The target was Immunity protein 50 of polymorphic toxin system.

Target sequence: MAYTALVKRLDPQIEEEVIIEIEGIEFTGFAFICPYKIEVGKSYPVSIGFTILNELMIREIQGEKKEIERIGLGYEYYIRGLLHEDKIDAGLVFTDEDEYFFDYPELMDKYIEIKVDRISIEFLRTTTD

Starting binder sequence: NEIIIILEALLEAVQAFKKRVKEEIMKNGGKMSRPERRMLEYLNYIEIRLKKLLRAEKEAEEQ

This is the structural model for those sequences.
Amino acid sequence: MAYTALVKRLDPQIEEEVIIEIEGIEFTGFAFICPYKIEVGKSYPVSIGFTILNELMIREIQGEKKEIERIGLGYEYYIRGLLHEDKIDAGLVFTDEDEYFFDYPELMDKYIEIKVDRISIEFLRTTTD
Amino acid sequence: NEIIIILEALLEAVQAFKKRVKEEIMKNGGKMSRPERRMLEYLNYIEIRLKKLLRAEKEAEEQ
């Protein structure tokens, strides 16, 4: 799933840290490899995912909530939404690149909450080939 | 301050490893393998922690 992300801010001390806005939703994430130079105020194609550094915290929730909730002022988020295949639809679609959802077939097609240590951002090449 | 010296050396080592991993990824067309991505995630986490510890130590020394 690709989105157009507006780069709102880059951190002068932490080169991988970026604040982006997608479809009016702003959040802080981390991008480790970028195929081009990123500039504040410009938009780029991205895909989004998440990083688990600690024990995975995932559970079914009641209600059809789609939310991206920052935990305090840190980098952690609650991501709430519909789990389907390798994705969670929280209003924006996050991809599970590490195959964590594979171990939770009982949660497939249910609304869940996952606590992530980081949102991950992949800046996509602009060429179609 | 011996603590600051040690923390600076650790930070430099973490940054060097991160740079080396990124250079290898770029040689491979910029596509990260899962192990490479996981390594960068942990190195970045450690780097941020070391920078925070360094700031705190330098601030305390200025007192």
């Amino acid at each position: 799933m690709a989105y157009t992300a507006l780069v709102k801010r880059l951190d002068p001390q932490i080169e991988e840290e970026v604040i982006i806005e997608i479809e009016g939703i702003e959040f802080t994430g981390f991008a480790f490899i970028c195929p081009y130079k990123i500039e504040v105020g410009k938009s780029y194609p991205v895909s989004i995912g998440f990083t688990i550094l600690n024990e995975l915290m995932i559970r079914e929730i009641q209600g059809e909530k789609k939310e991206i909730e920052r935990i305090g002022l840190g980098y952690e988020y609650y991501i709430r939404g519909l789990l389907h295949e390798d994705k969670i639809d929280a209003g924006l679609v996050f991809t599970d690149e590490d195959e964590y959802f594979f171990d939770y077939p009982e949660l497939m097609d249910k609304y869940i909450e996952i606590k992530v240590d980081r949102i991950s951002i992949e800046f996509l090449r602009t060429t179609t080939d | 301050n011996e603590i600051i010296i040690i923390l600076e050396a650790l930070l430099e080592a973490v940054q060097a490893f991160k740079k080396r991993v990124k250079e290898e990824i770029m040689k491979n067309g910029g596509k990260m393998s899962r192990p490479e991505r996981r390594m960068l995630e942990y190195l970045n986490y450690i780097e941020i922690r070391l920078k925070k510890l360094l700031r705190a130590e330098k601030e305390a020394e200025e007192q």

All structures and binding outcomes described here were predicted from models of the complex, not measured.

The first trial combined M32F, R38L and N44Q, and the calculation strongly disfavored it. On the binder's second helix, Arg38 had formed a hydrogen bond to the backbone of target Ile52 and a salt bridge with target Asp98; leucine could make neither. Gln44 retained the hydrogen bond to target Arg118 but lost that to Glu16, while Phe32 in the binder's loop touched target Ile33 as methionine had. The lost polar bonds probably mattered, and the starting design remained the running best.

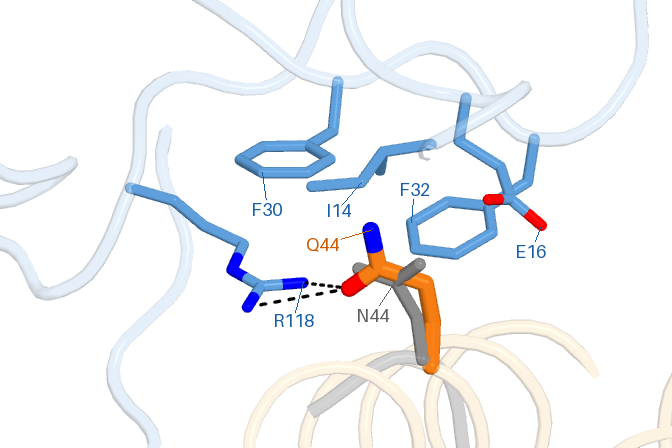
N44Q is shown with target Ile14, Glu16, Phe30, Phe32 and Arg118, with the old side chain in gray, the new one in orange and target residues in blue. Here and below, any dashes link polar atoms that lie close in one sampled model; the text counts only contacts that most of the models share.

For R38M, E41A and K51N, in the second trial, the predicted effect was negative. Met38 only grazed target Ile52 and Leu53, Ala41 gave up glutamate's hydrogen bond to target Thr51, and Asn51 lost lysine's bond to the backbone of target Gln13. Each change removed a polar attachment from the second helix, so none could be singled out, and none was kept.

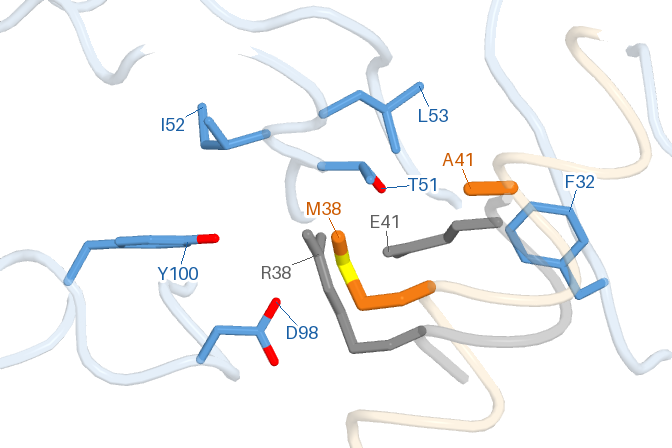
E41A and R38M are shown with target Phe32, Thr51, Ile52, Leu53, Asp98 and Tyr100.

The third trial, K22Y, Y42R and Y45F, was disfavored. On the binder's first helix, Lys22 had formed salt bridges with target Glu15 and Glu16, which tyrosine traded for hydrogen bonds and contact with target Phe32. Arg42 lost the bond to the backbone of target Leu53, although Phe45 still lay against that leucine. The new contacts apparently did not repay those lost, and the starting design stood.

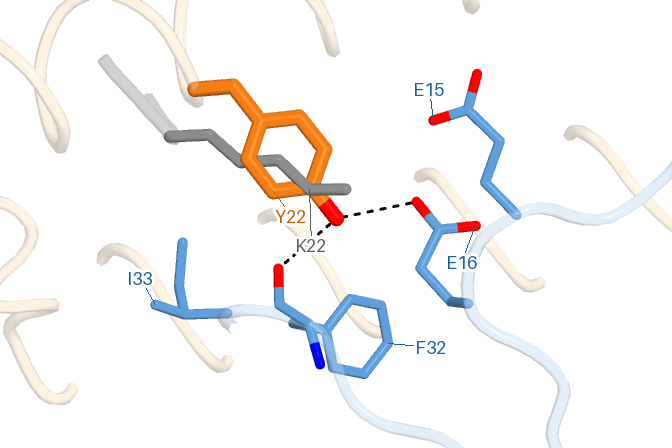
K22Y is shown with target Glu15, Glu16, Phe32 and Ile33.

The fourth trial introduced L10I, K27R and Y45E, which the calculation favored. Binder positions 10 and 27, on the first helix, made no lasting contact with the target before or after. Glu45 preserved tyrosine's contact with target Leu53 and added a salt bridge to target Arg118, while binder Asn44 lost its hydrogen bond to that arginine. The new charge pair was the likeliest explanation, though it was not tested alone. All three changes entered the running best.

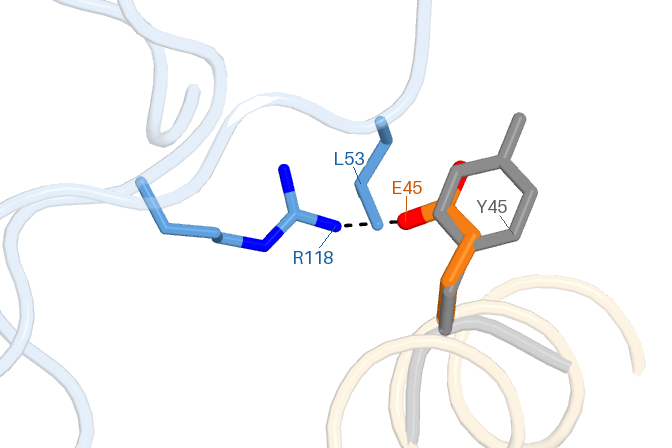
Y45E is shown with target Leu53 and Arg118.

K22R, E41R and K51R followed in the fifth trial, with a strongly negative predicted effect. Arg22 maintained the salt bridges to target Glu15 and Glu16, and Arg51 lay against target Gln13 and Ile14. Arg41 lost the hydrogen bond to target Thr51 and brought positive charge into the region of target Arg118, a plausible source of the penalty. Binder Arg38 also lost its bond to the target backbone. The changes were discarded.

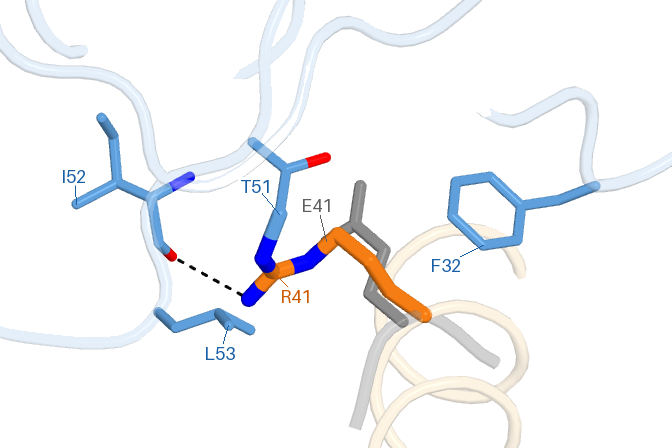
E41R is shown with target Phe32, Thr51, Ile52 and Leu53.

The sixth trial, L40Y, N44D and K51M, was heavily disfavored and not retained. The variant could not be placed reliably on the target, so its contacts were unknown. Previously, binder Leu40 had rested on target Phe32, and binder Asn44 had touched target Phe30 and Phe32 while bonding to Glu16. Aspartate may have been ill suited to a site bordered by aromatic rings and another acid.

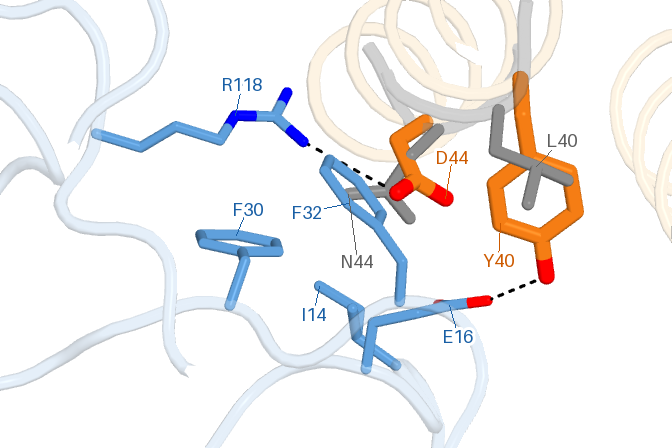
N44D and L40Y are shown with target Ile14, Glu16, Phe30, Phe32 and Arg118.

In the seventh trial, R34K, L40K and I48K had a large negative predicted effect, again without a dependable model of the complex. Binder Arg34 had paired with target Asp98, Leu40 had covered target Phe32, and Ile48 had nestled among target Ile14, Phe30 and Tyr75. Placing charged lysines on those hydrophobic surfaces was probably costly. The running best was unchanged.

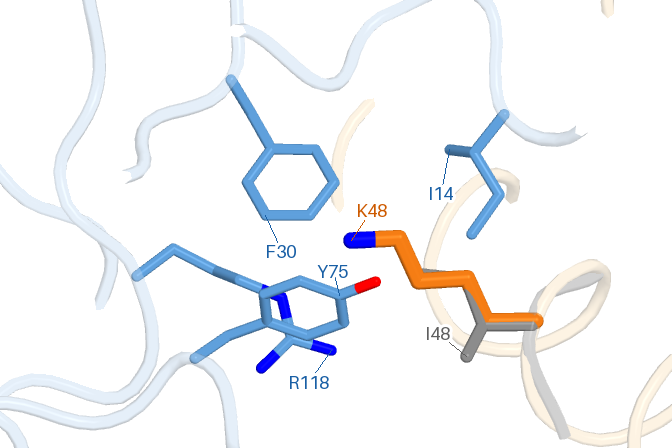
I48K is shown with target Ile14, Phe30, Tyr75 and Arg118, with the variant superimposed on the earlier design's pose.

The calculation also strongly disfavored the eighth trial, R34H, R37N and E45M. Its binding mode was uncertain, but all three original residues had formed salt bridges: binder Arg34 with target Asp98, Arg37 with target Glu97 and Asp98, and Glu45 with target Arg118. Their largely neutral replacements presumably could not supply that attraction, and they were dropped.

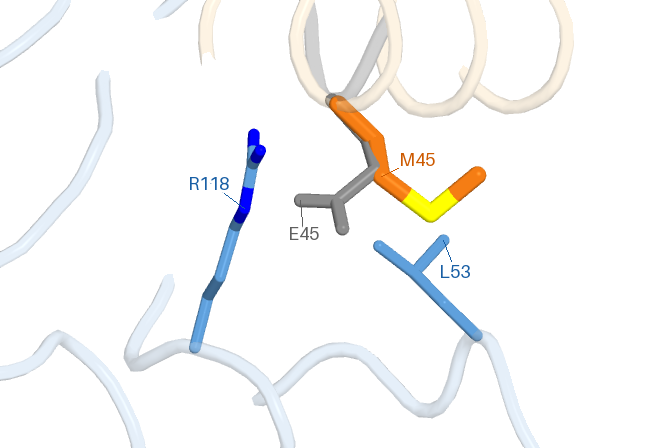
E45M is shown with target Leu53 and Arg118.

The ninth trial made the changes E41D, Y42H and K51R, and the predicted effect was positive. The shorter Asp41 kept the hydrogen bond to target Thr51 and gained a salt bridge and a backbone hydrogen bond with target Arg118. His42 touched target Leu53 as tyrosine had. Arg51 held the backbone of target Gln13 and added contact with Gln13 and Ile14. Since K51R had also appeared in the disfavored fifth trial, Asp41 seemed the likelier contributor, though neither was isolated. All three were carried into the running best.

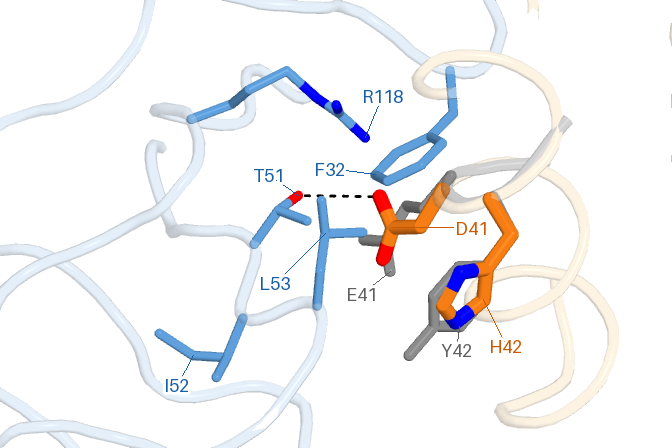
E41D and Y42H are shown with target Phe32, Thr51, Ile52, Leu53 and Arg118.

R38Q, E47I and R51L, the tenth trial, were strongly disfavored. Binder Arg38 had bonded to the backbone of target Ile52 and Leu53, whereas glutamine made no persistent contact. Leu51 still lay against target Gln13 and Ile14 but could not hydrogen-bond through its side chain. Ile47 removed an acid near target Glu16, yet any relief was apparently outweighed by the lost backbone bonds. The running best stayed in place.

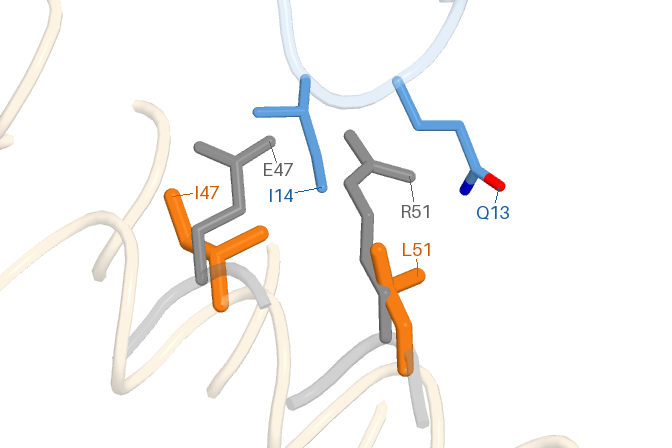
R51L and E47I are shown with target Gln13 and Ile14.

The eleventh trial tested I25V alone, and the predicted effect was essentially neutral. Valine, on the binder's first helix, touched target Ile33 just as isoleucine had, suggesting that this contact tolerated a slightly smaller hydrophobic side chain. Ile25 was retained.

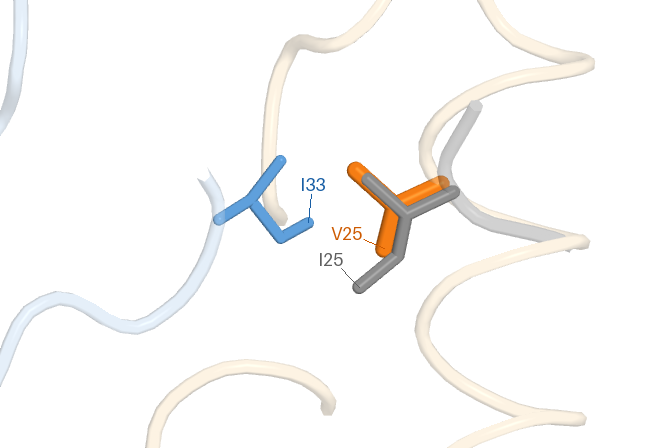
I25V is shown with target Ile33.

The twelfth trial tested N44L alone, and the calculation favored it. Binder Asn44 had by then been touching target Glu16 and Phe30 without a hydrogen bond. Leucine instead fitted against target Phe30, Phe32 and Arg118, and binder Arg37 regained a salt bridge with target Glu97. A nonpolar side chain probably suited the aromatic rings better than an amide with unsatisfied polar groups, consistent with the earlier glutamine and aspartate variants. Leu44 joined the running best.

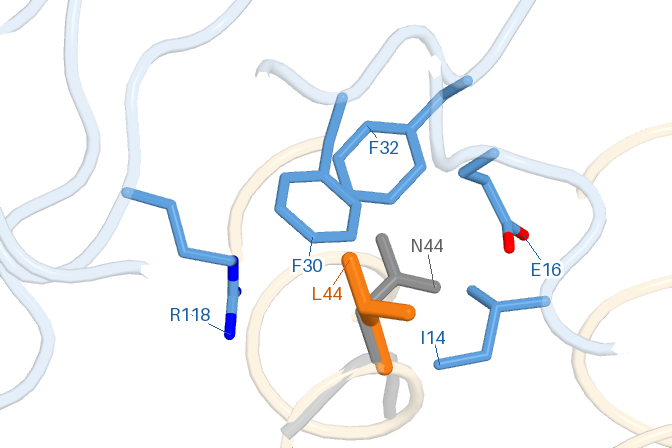
N44L is shown with target Ile14, Glu16, Phe30, Phe32 and Arg118.

With M32I, R38V and D41H, in the thirteenth trial, the predicted effect was strongly negative. His41 touched more of the target and still bonded to target Thr51, but forfeited the salt bridge and backbone bond with target Arg118. Val38 no longer held the backbone of target Ile52, and binder Ile32 lost methionine's contact with target Phe32. Broader contact seemed a poor substitute for specific polar bonds, and the variant was set aside.

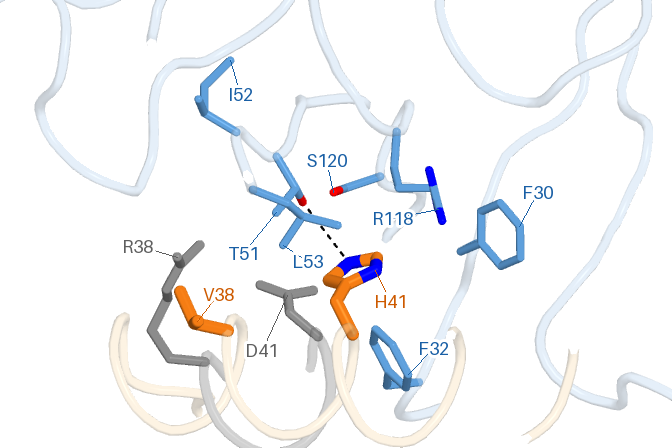
D41H and R38V are shown with target Phe30, Phe32, Thr51, Ile52, Leu53, Arg118 and Ser120.

The fourteenth trial, K22E, M32L and L40A, was sharply disfavored. Glu22 replaced the salt bridges to target Glu15 and Glu16 with a confrontation of negative charges. Binder Leu32 lost contact with target Phe32, and Ala40 still touched that ring but offered less surface to cover it. Repulsion and thinner packing may both have contributed, and nothing was carried forward.

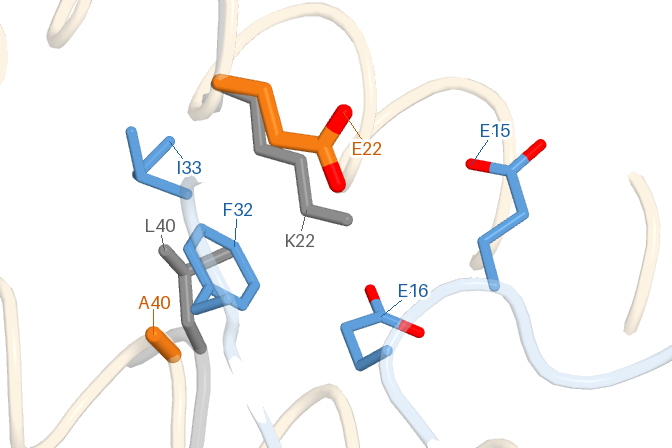
K22E and L40A are shown with target Glu15, Glu16, Phe32 and Ile33.

A large negative effect was predicted for K22D, G29P and R38E in the fifteenth trial. None of the new residues stayed in contact with the target. Asp22 abandoned target Glu15 and Glu16, and Glu38 lost the bond to the backbone of target Ile52. Gly29, in the binder's loop, had only brushed target Arg125, though proline might have strained the turn. Acids probably suited neither formerly basic position, and the running best was kept.

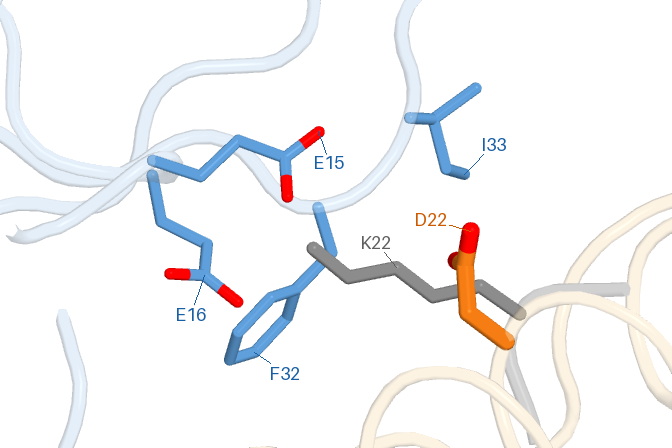
K22D is shown with target Glu15, Glu16, Phe32 and Ile33.

The sixteenth trial brought together R38A, L44E and R51E, and the calculation strongly disfavored it. Glu44 still touched target Phe30 and Phe32, but set a negative charge against those rings and near target Glu16. Ala38 and Glu51 lost the bonds to the backbone of target Ile52 and Gln13, respectively. The result agreed with a nonpolar preference at binder position 44, without isolating it, and the changes were rejected.

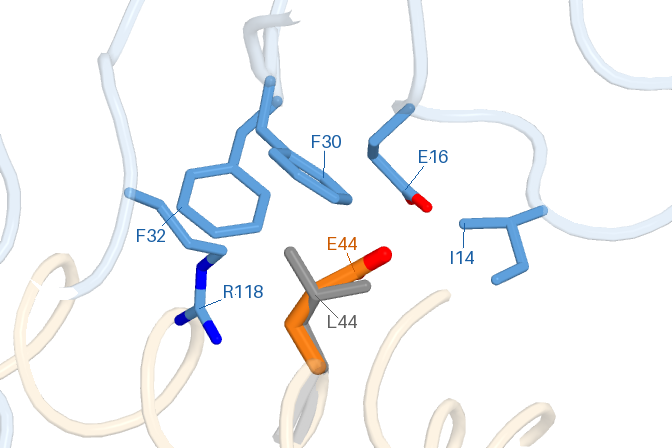
L44E is shown with target Ile14, Glu16, Phe30, Phe32 and Arg118.

In the seventeenth trial, R37A, L40E and E47K had a strongly negative predicted effect. Lys47 turned an unfavorable pairing with target Glu16 into a salt bridge, but binder Lys22 lost its own bridge to that residue. Ala37 gave up the salt bridges with target Glu97 and Asp98, and Glu40 put a charge against target Phe32. These costs probably masked any benefit of Lys47, and the running best did not change.

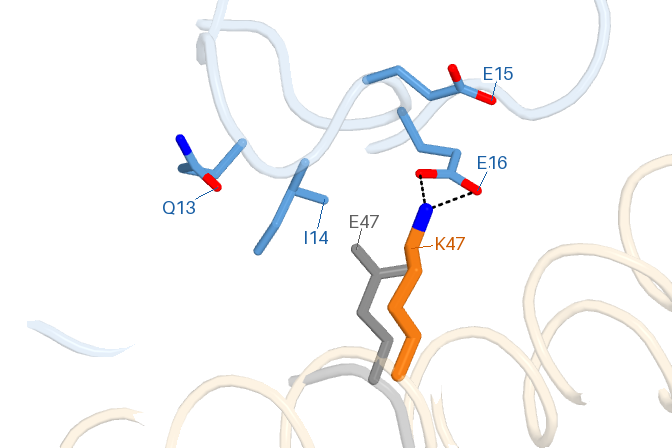
E47K is shown with target Gln13, Ile14, Glu15 and Glu16.

The best design overall came from the twelfth trial and carried L10I, K27R, E41D, Y42H, N44L, Y45E and K51R. The calculation strongly favored it over the starting design, and its interface was modeled with confidence.

Final binder sequence: NEIIIILEAILEAVQAFKKRVKEEIMRNGGKMSRPERRMLDHLLEIEIRLRKLLRAEKEAEEQ

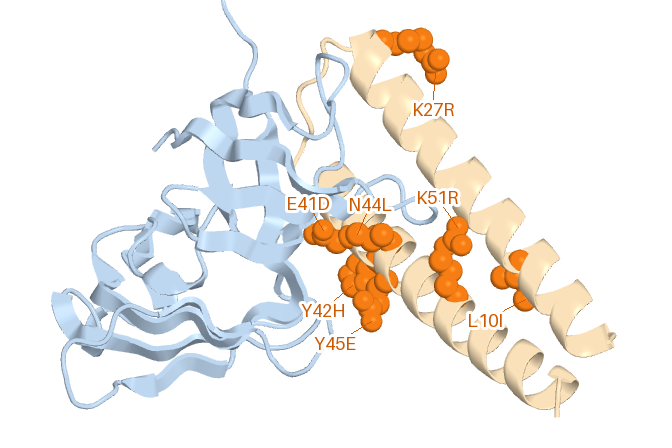
The final complex is shown with the target in pale blue, the binder in pale orange and the side chains that differ from the start as orange spheres.

Taken together, the predictions favored a hydrophobic center bordered by matched charges. Binder Leu40, Leu44 and Ile48 covered target Phe30, Phe32 and Tyr75, while Ile25, Met26 and Met32 met target Ile33. Leucine at position 44 had the clearest support, being the only favored change tested alone, and valine was tolerated at position 25. The favored designs answered target Arg118 with acids at binder positions 41 and 45, with Asp41 also bonding to target Thr51.

Elsewhere the predictions favored basic binder residues: Lys18 and Lys22 facing target Glu15 and Glu16, Arg34 and Arg37 facing target Glu97 and Asp98, and Arg38 and Arg51 reaching the target backbone at Ile52 and Gln13. Every variant replacing Lys22, Arg38 or Leu40 was disfavored, although each also carried other changes. Binder Glu47 remained near target Glu16, and whether replacing it alone would help was unresolved. On this evidence, the predictions argued against charged side chains on the aromatic patch, acids at binder positions 22 and 38, and losing the acids that paired with target Arg118.